# Antibody variants against a helix and loop surface of MsrA

The antibody Fv covered a patch of bacterial peptide methionine sulfoxide reductase (MsrA) where helices presented aromatic side chains and lysines, with loops alongside offering an aspartate, a proline and exposed backbone. All structures and binding changes described here were predicted by computation, and none was observed experimentally.

Target: MSEIAVFGAGCFWGVEERFRTLSGVNSTEVGYCGGNLPNPSYKEVCTGTTDHAEVVKIDFNPRDITYRELLDIFFRSHNPTTLNRQGPDVGTQYRSVVFYSTEEQKVIAEEVLKEQQESGRFDLPIVTQIVELNNYFAAEEYHQKYLYKKGVTSCGL

Starting design: VH: QVQLVQSGAEVKKPGASVKVSCKGSGYTFIDSAFHWVRQAPGQRLEWIGEILAINGKAKYNQKFKGRVTLTVDISASTAYMELSSLRSEDTAVYYCARSDLGSALGHAFDIWGQGTLVTVSS VL: DVVMTQSPLSLPVTPGEPASISCRSSQSTDSEDGPIVINWYLQKPGQSPQLLIYGGSNRFSGVPDRFSGSGSGTDFTLKISRVEAEDVGVYYCMQASLDSYTFGQGTKVEIK

Backbone model:
């Protein structure tokens, strides 16, 4: 059994590596999601005019790792309080966003967001969008597993 | 903000070695790649190599292979470049620079050290 | 092996006028679909290089909006819409890959 999670949390190079190595994750793919331009290129998305977010699509086995556990990792691994930016990366493509594919995912994402907001971990309000999955397109092969190909993980020796 | 401070100028004889340090200040040292770039008098910038802070893996410009060693000391937030078998044509300013691997700046050198002049003369 | 070729190598300019610097890669990106990994740096006299443009067209934090980058395939351009006295120095393009980093020859911009 597999399930799909789609998250945007800034530059997808680092986001993919965070999830790619988790037990229970079958595979990852980086892509563009939520904008109006079909089959966009990286250059087109980087203009900031397409409304696409950089995202990681996570294929996971829910028996081995739950959607809630993935969301906990998502919120721990970036700053969800900065509108349309992640650190030095400014633009709508770098927004904090959860693209849900089922009503169950939507409910869980809303619950986790509320828990994170109430946790006291963040000094500012969480601005993460929770929206229905739409218009996903895989990014160019150059971007796939970028940090792994660069040599960051010891598993990639 | 991340700041890179390099060790001072060096005067060396041919055949010697030099080790230049590059101390980072900033909370994301482990998420960085460090690059070394040199500039001989009146010449272009020349990339020497890259080292990943997280695991110490290095990649080198083929021109310098066998003579250059890059290292990191995570606990000291310091990157090092050692160049051996020095010749007069190695006289240059040596820069360290940083890439933020966790962002879209991961292929750009967003922070540079002040440079270290290495003079090789007999 | 990538070779980066800049033109012109010397660019005398009048303050207030535009300037344009070209950078050409010996290797084309696969059509318009490939990522742009071209970065631009300015080395002011007596200083370290500083990042201006990354990813072909993104202005680095604190860089004035008179600087812009564009291009695709093998041909890339840095433009300064209105040159100021503080813009003098040597401009370098750089192509980045997973394995290596290659600078162009530099373009010296100076006030005439």
């Amino acid at each position: 059994m597999s399930e799909i999670a789609v998250f945007g949390a800034g530059c997808f190079w680092g986001v993919e590596e965070r999830f790619r190595t988790l037990s229970g994750v079958n595979s990852t793919e980086v892509g563009y999601c939520g904008g109006n331009l079909p089959n966009p290129s990286y250059k087109e998305v980087c203009t900031g005019t397409t409304d696409h977010a950089e995202v990681v699509k996570i294929d996971f086995n829910p028996r081995d790792i739950t959607y809630r556990e993935l969301l906990d990792i998502f919120f721990r691994s970036h700053n969800p309080t900065t509108l349309n930016r992640q650190g030095p990366d400014v633009g709508t493509q770098y927004r904090s966003v959860v693209f849900y594919s089922t009503e169950e995912q939507k409910v869980i994402a809303e619950e986790v967001l509320k828990e994170q907001q109430e946790s006291g971990r963040f000094d500012l309000p969480i601005v993460t969008q929770i929206v229905e999955l739409n218009n996903y397109f895989a990014a160019e092969e150059y971007h796939q597993k970028y940090l792994y190909k660069k040599g960051v993980t010891s598993c990639g020796l | 903000q991340v700041q890179l401070v390099q060790s001072g100028a060096e005067v060396k004889k041919p055949g010697a070695s030099v080790k230049v340090s590059c101390k980072g200040s900033g909370y994301t040292f482990i998420d960085s790649a460090f690059h070394w770039v040199r500039q001989a008098p009146g010449q272009r910038l020349e990339w020497i190599g890259e080292i990943l802070a997280i695991n110490g893996k290095a990649k080198y410009n083929q021109k310098f292979k066998g003579r250059v060693t890059l290292t990191v000391d995570i606990s000291a937030s310091t990157a090092y470049m050692e160049l051996s078998s020095l010749r007069s044509e190695d006289t240059a300013v040596y820069y360290c620079a940083r890439s933020d691997l966790g962002s879209a700046l991961g292929h750009a050198f967003d922070i540079w050290g002040q440079g270290t002049l290495v003079t090789v003369s007999s | 092996d990538v070779v980066m070729t800049q033109s012109p190598l010397s660019l005398p300019v009048t303050p207030g006028e535009p300037a344009s610097i070209s950078c050409r890669s010996s290797q084309s990106t696969d059509s318009e679909d490939g990522p742009i990994v071209i970065n631009w740096y300015l080395q002011k006299p007596g200083q370290s290089p500083q990042l201006l443009i990354y990813g072909g067209s993104n202005r680095f934090s604190g860089v004035p909006d008179r600087f812009s980058g564009s291009g695709s395939g093998t041909d890339f351009t840095l433009k300064i819409s209105r040159v100021e006295a503080e813009d003098v120095g040597v401009y370098y393009c750089m192509q980045a890959s997973l394995d290596s980093y290659t600078f162009g020859q530099g373009t010296k911009v100076e006030i005439k």

HC and LC mark the antibody's heavy and light chains, each numbered sequentially. In the starting model, HC E50, HC L101, LC L98 and LC Y101 surrounded target K150. CDR-H2 lay against target G151 and V152, CDR-H3 reached target W13, P88, D89 and Y94, and CDR-L1 met target K43 and Y142.

## 1. HC 101 and LC 34

The first step combined L to F at HC position 101 with G to E at LC position 34, and the modelled interaction became much weaker. HC L101 had rested against target K150, while LC G34 had no lasting contact. The variant could not be placed reliably. The ring may have crowded the lysine, but the mutations were not tested separately.

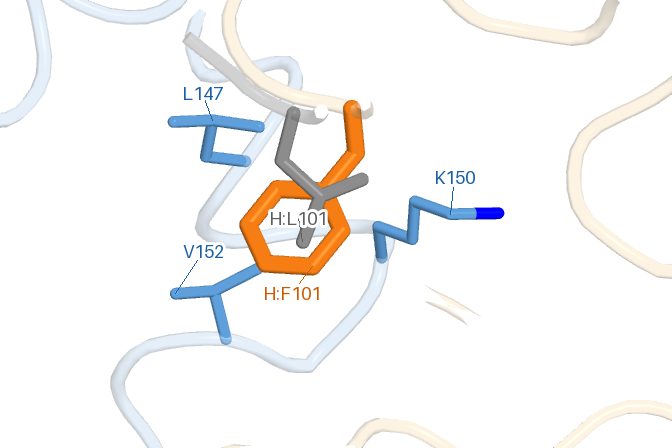
L to F at HC position 101, with the old side chain gray, the new one orange and target L147, K150 and V152 blue. Each close-up shows one of several predicted models, with close polar atoms joined by dashes; some don't hold up in repeat predictions, and the text doesn't count them.

## 2. HC 52

L to Q at HC position 52 sharply weakened the modelled interaction. The leucine had covered target G151 and V152, and with glutamine no dependable pose emerged. A polar amide was probably a poor substitute against this small nonpolar patch.

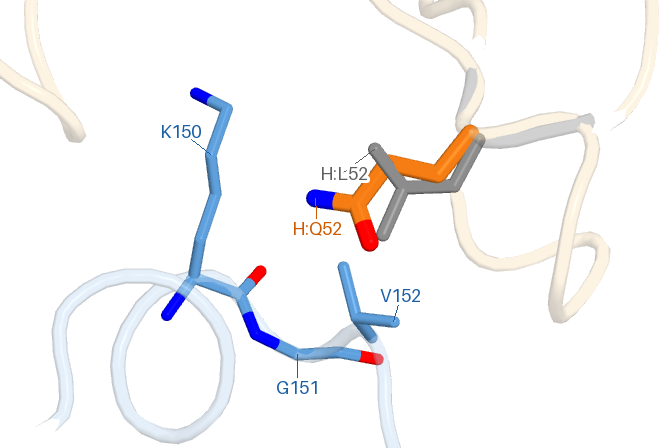
L to Q at HC position 52, overlaid on the earlier pose, with target K150, G151 and V152.

## 3. HC 100

With D to P at HC position 100, the modelled interaction grew stronger, giving a new best design so far. The aspartate had only grazed target P88, and the proline made no steady contact, but HC S103 gained a hydrogen bond to target D89. The benefit was plausibly indirect: proline restricts the backbone and may have settled CDR-H3 into a useful shape.

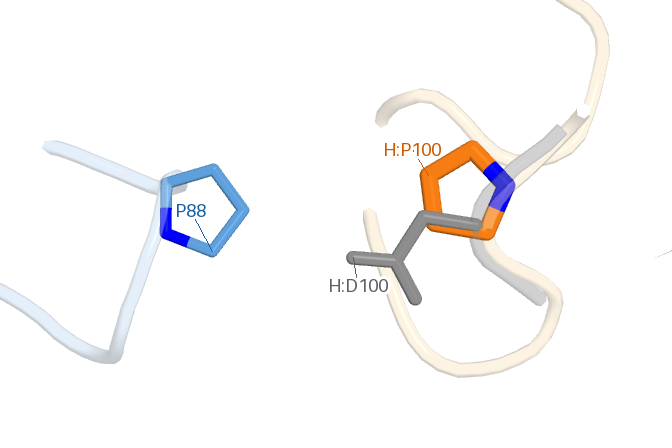
D to P at HC position 100, with target P88.

## 4. HC 50

E to D at HC position 50 made the modelled interaction weaker and was dropped. The glutamate had formed a salt bridge with target K150, whereas the aspartate held no stable contact. It carried the same charge on a side chain one methylene shorter, and apparently fell short in this setting.

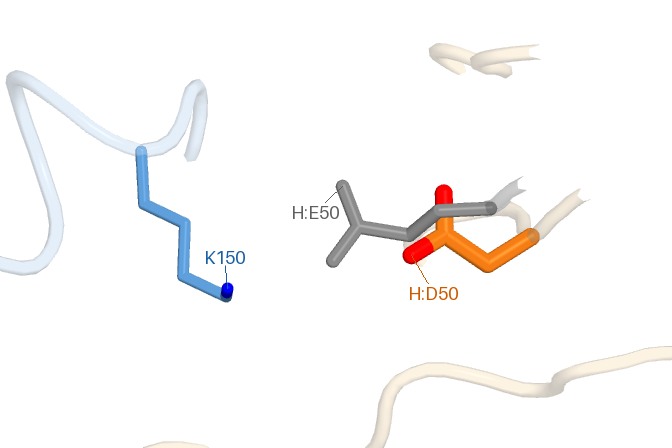
E to D at HC position 50, with target K150.

## 5. HC 104 and LC 35

Pairing A to R at HC position 104 with P to L at LC position 35 left the modelled interaction about the same, so neither was kept. The arginine preserved the backbone hydrogen bond to target D89 and added a hydrogen bond to target Y94. The leucine extended the proline's contact with target Y142 to target W13 and Y42. These added contacts did not explain the flat result.

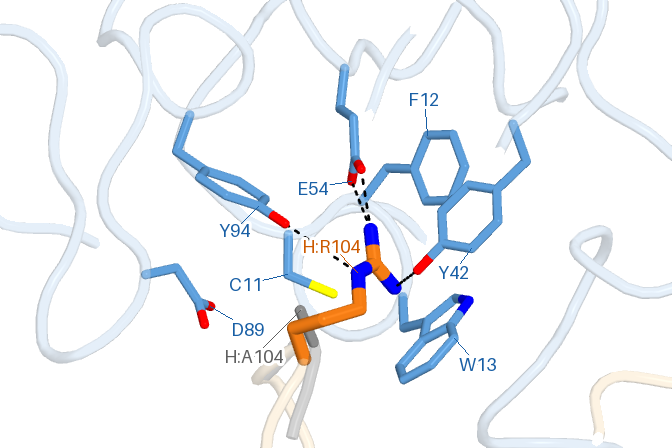
A to R at HC position 104, with target residues including W13, D89 and Y94.

## 6. LC 33 and LC 35

D to I at LC position 33 and P to Y at LC position 35 made little difference to the modelled interaction and were set aside. The isoleucine lost the aspartate's faint contact with target Y142, and the tyrosine only brushed that ring, where the proline had packed against it. Extra bulk brought no closer fit.

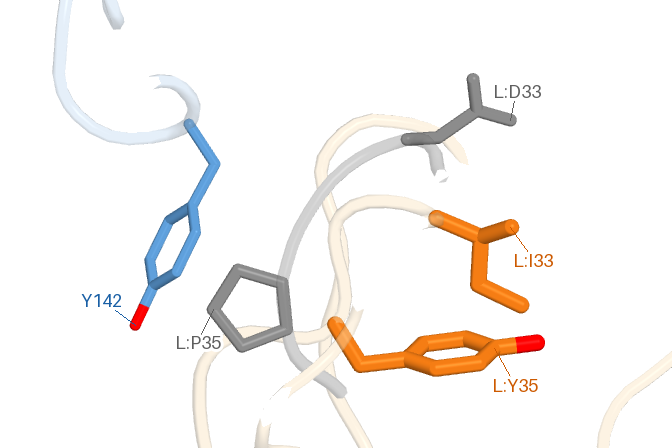
P to Y at LC position 35 and D to I at LC position 33, with target Y142.

## 7. HC 55

After N to T at HC position 55, the modelled interaction was weaker, and asparagine stayed. Its hydrogen bond to the backbone of target G151 had given way to glancing contacts with target G151, V152 and T153. Threonine can also donate a hydrogen bond, but its shorter, branched side chain probably lacked the geometry.

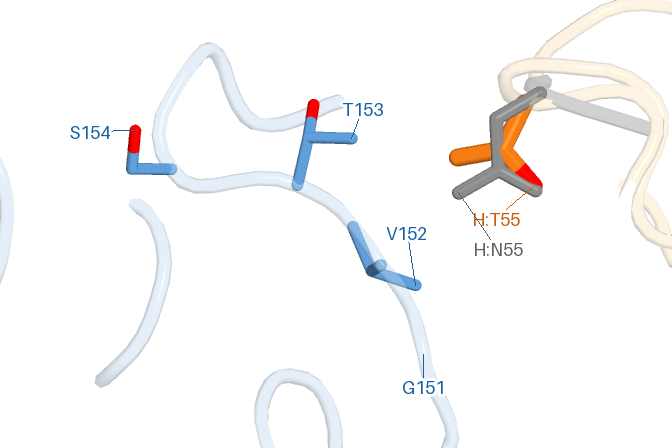
N to T at HC position 55, with target G151, V152, T153 and S154.

## 8. HC 101 and LC 97

This step joined L to P at HC position 101 with S to D at LC position 97, and the modelled interaction weakened greatly. HC L101 had lain against target K150, LC S97 had no steady partner, and the variant's placement was uncertain. Losing the leucine was a plausible cause, as in step 1, although a second consecutive proline or the new charge could also have been responsible.

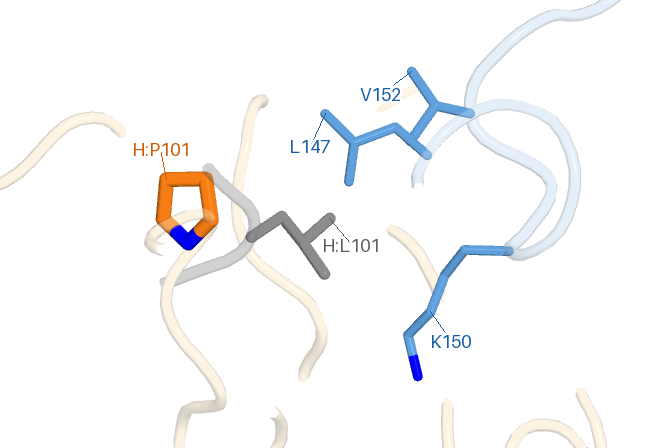
L to P at HC position 101, overlaid on the earlier pose, with target L147, K150 and V152.

## 9. HC 59

K to Y at HC position 59 left the modelled interaction essentially unchanged and was not carried forward. The lysine had skimmed target K149 and K150. Now the tyrosine hydrogen-bonded to the backbone of target K150, and LC L98 gained a backbone hydrogen bond to the same residue, but HC L52 lost its packing against target G151. The gains and the loss may have cancelled.

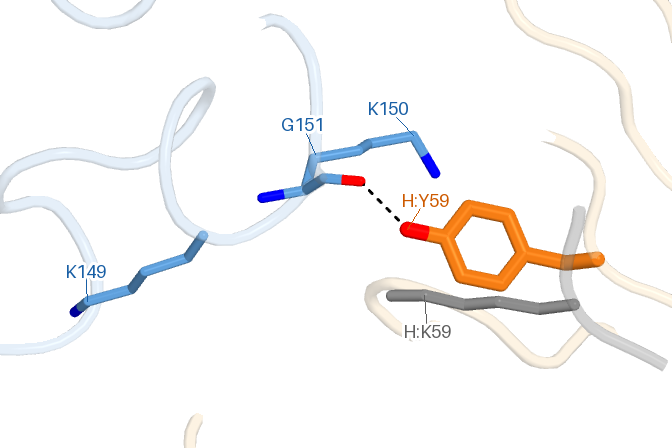
K to Y at HC position 59, with target K149, K150 and G151.

## 10. LC 34 and LC 35

G to E at LC position 34 together with P to L at LC position 35 made the modelled interaction much stronger, and both entered the best design so far. The glutamate, like the glycine, scarcely reached target Y142. The leucine spread across target W13, Y42 and Y142, an aromatic cluster well suited to a branched hydrocarbon, where proline had met only the last.

That packing was the visible change, yet the same contacts had brought no net gain in step 5. Either HC R104 had offset their benefit there, or LC E34 contributed here, perhaps by shaping the loop. The credit therefore belonged to the pair.

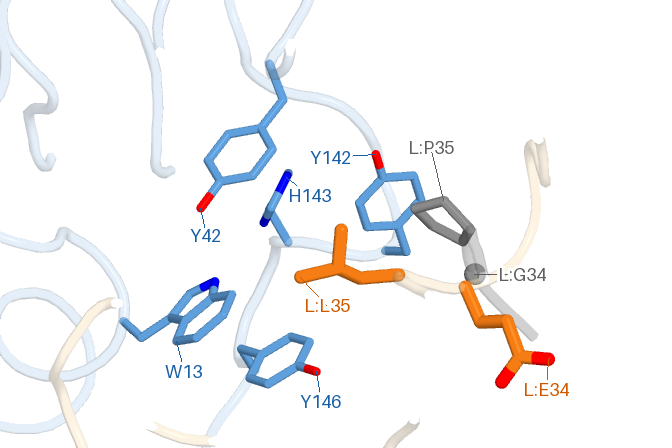
P to L at LC position 35 and G to E at LC position 34, with target W13, Y42, Y142, H143 and Y146.

## 11. HC 50

E to D at HC position 50 came up again, now on the updated design, and the modelled interaction held about level. Unlike in step 4, the aspartate maintained the salt bridge to target K150, perhaps because the CDR-L1 mutations had shifted the Fv slightly. The two steps suggested that the bridge mattered more than which acid supplied it. Glutamate was retained.

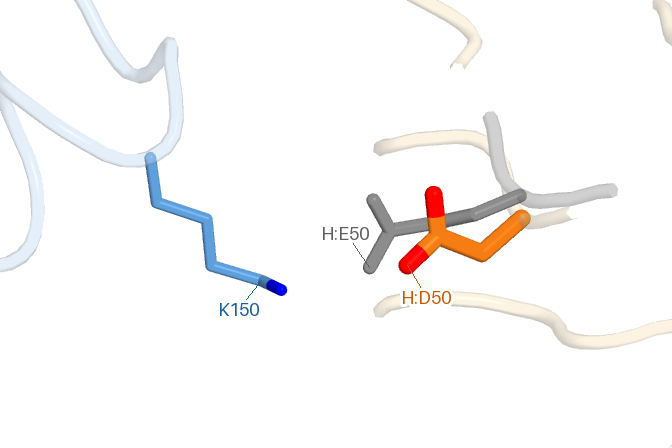
E to D at HC position 50, with target K150.

## 12. LC 54

Y to M at LC position 54, in the framework, had no appreciable effect on the modelled interaction, and tyrosine remained. It had been only marginally in touch with target P88 and D89, and methionine made no persistent contact, so there was probably little to lose.

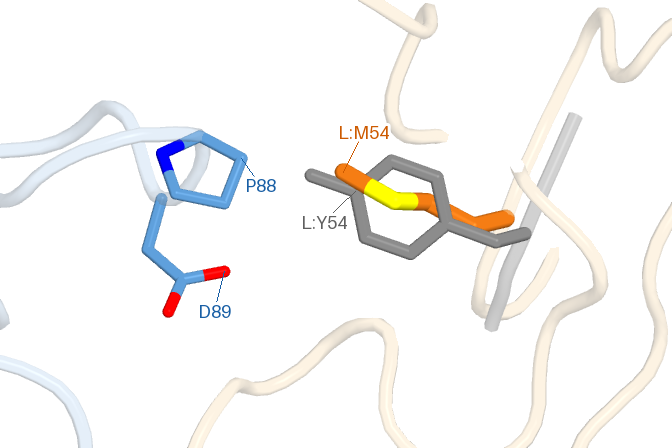
Y to M at LC position 54, with target P88 and D89.

## 13. HC 102 and HC 103

G to F at HC position 102 and S to F at HC position 103 gave a weaker modelled interaction and were discarded. The glycine had sat loosely near target C11, W13, G14 and L147, and its replacement packed against target L147 and L157. HC F103 lay on target P88 and D89 but could not make the serine's hydrogen bond to the latter. Covering a carboxylate while removing its partner may have been costly, as may losing the glycine's backbone freedom.

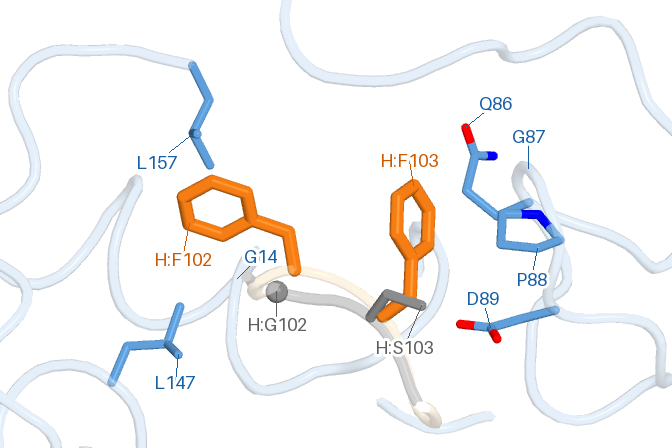
S to F at HC position 103 and G to F at HC position 102, with target residues including P88, D89, L147 and L157.

## 14. HC 106

G to L at HC position 106 strengthened the modelled interaction and joined the best design so far. Where glycine had hardly met target K150, leucine nestled against target W13, Y146 and K150. Neighbouring HC H107 gave up its packing against target W13. The leucine seemed to fill a space between the aromatic rings and the lysine's hydrocarbon stem, outweighing that loss.

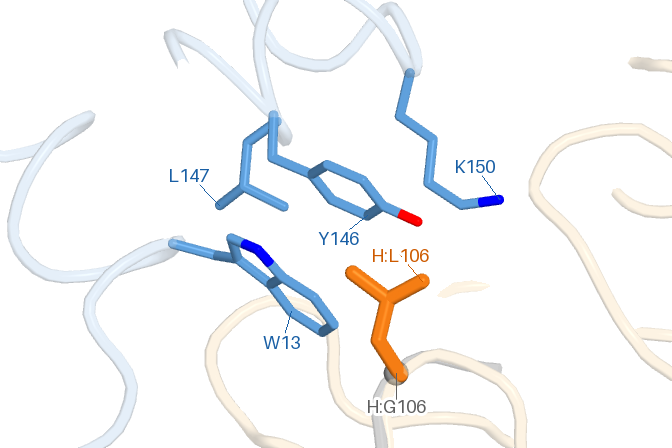
G to L at HC position 106, with target W13, Y146, L147 and K150.

## 15. HC 52 and HC 107

With L to I at HC position 52 and H to E at HC position 107, the modelled interaction became far weaker, and neither was adopted. The leucine had contacted target K150, G151 and V152, but isoleucine held only the valine. Glutamate kept the histidine's hydrogen bond to target Y146, lost the packing on that ring and formed a salt bridge with target K150.

HC L101 also gained contact with target V152, and LC Y101 a hydrogen bond to target K150. The lost packing may have outweighed all these additions, though the damage could not be assigned to either mutation.

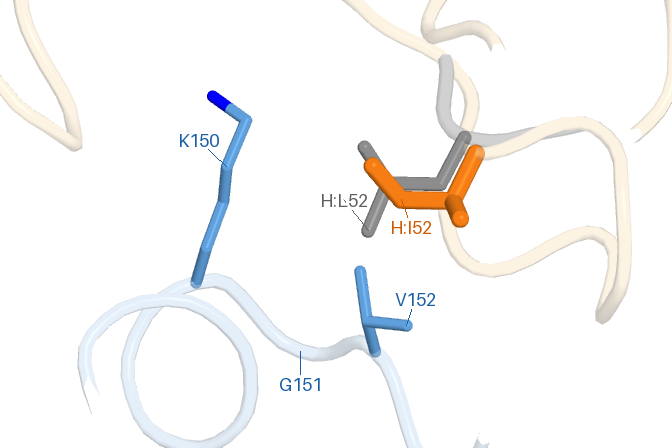
L to I at HC position 52, with target K150, G151 and V152.

## The final design

The best design overall came from step 14. It carried D to P at HC position 100, G to L at HC position 106, G to E at LC position 34 and P to L at LC position 35. Its modelled interaction was much stronger than at the start, and its interface was predicted with confidence.

Final design: VH: QVQLVQSGAEVKKPGASVKVSCKGSGYTFIDSAFHWVRQAPGQRLEWIGEILAINGKAKYNQKFKGRVTLTVDISASTAYMELSSLRSEDTAVYYCARSPLGSALLHAFDIWGQGTLVTVSS VL: DVVMTQSPLSLPVTPGEPASISCRSSQSTDSEDELIVINWYLQKPGQSPQLLIYGGSNRFSGVPDRFSGSGSGTDFTLKISRVEAEDVGVYYCMQASLDSYTFGQGTKVEIK

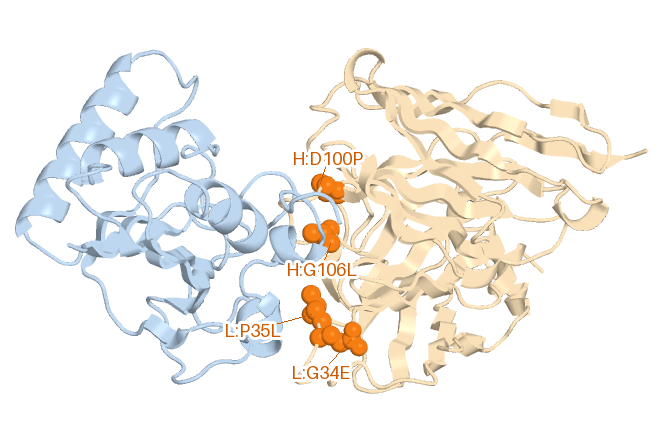
The final complex, with the target pale blue, the binder pale orange and side chains that differ from the start as orange spheres.

## What this target wanted

The predictions favored enclosing target K150 with an acid within salt-bridge reach at HC 50 and leucines at HC 52, HC 101, HC 106 and LC 98. They also favored aliphatic cover for the aromatic surface: HC L106 against target W13 and Y146, and LC L35, accompanied by LC E34, against target W13, Y42 and Y142.

Polar contacts completed the modelled interface. HC N55 bonded to the backbone of target G151, HC S103 and the backbone of HC A104 to target D89, and HC H107 to target Y146. LC T29 and D30 engaged target K43, though neither was varied. Proline was preferred at HC 100, probably for loop shape.

The predictions argued against glutamine at HC 52, threonine at HC 55 and any shortening of HC 50 that broke its salt bridge. On the less direct evidence of paired mutations, they also disfavored phenylalanine or proline at HC 101, phenylalanines at both HC 102 and HC 103, and isoleucine at HC 52 combined with glutamate at HC 107.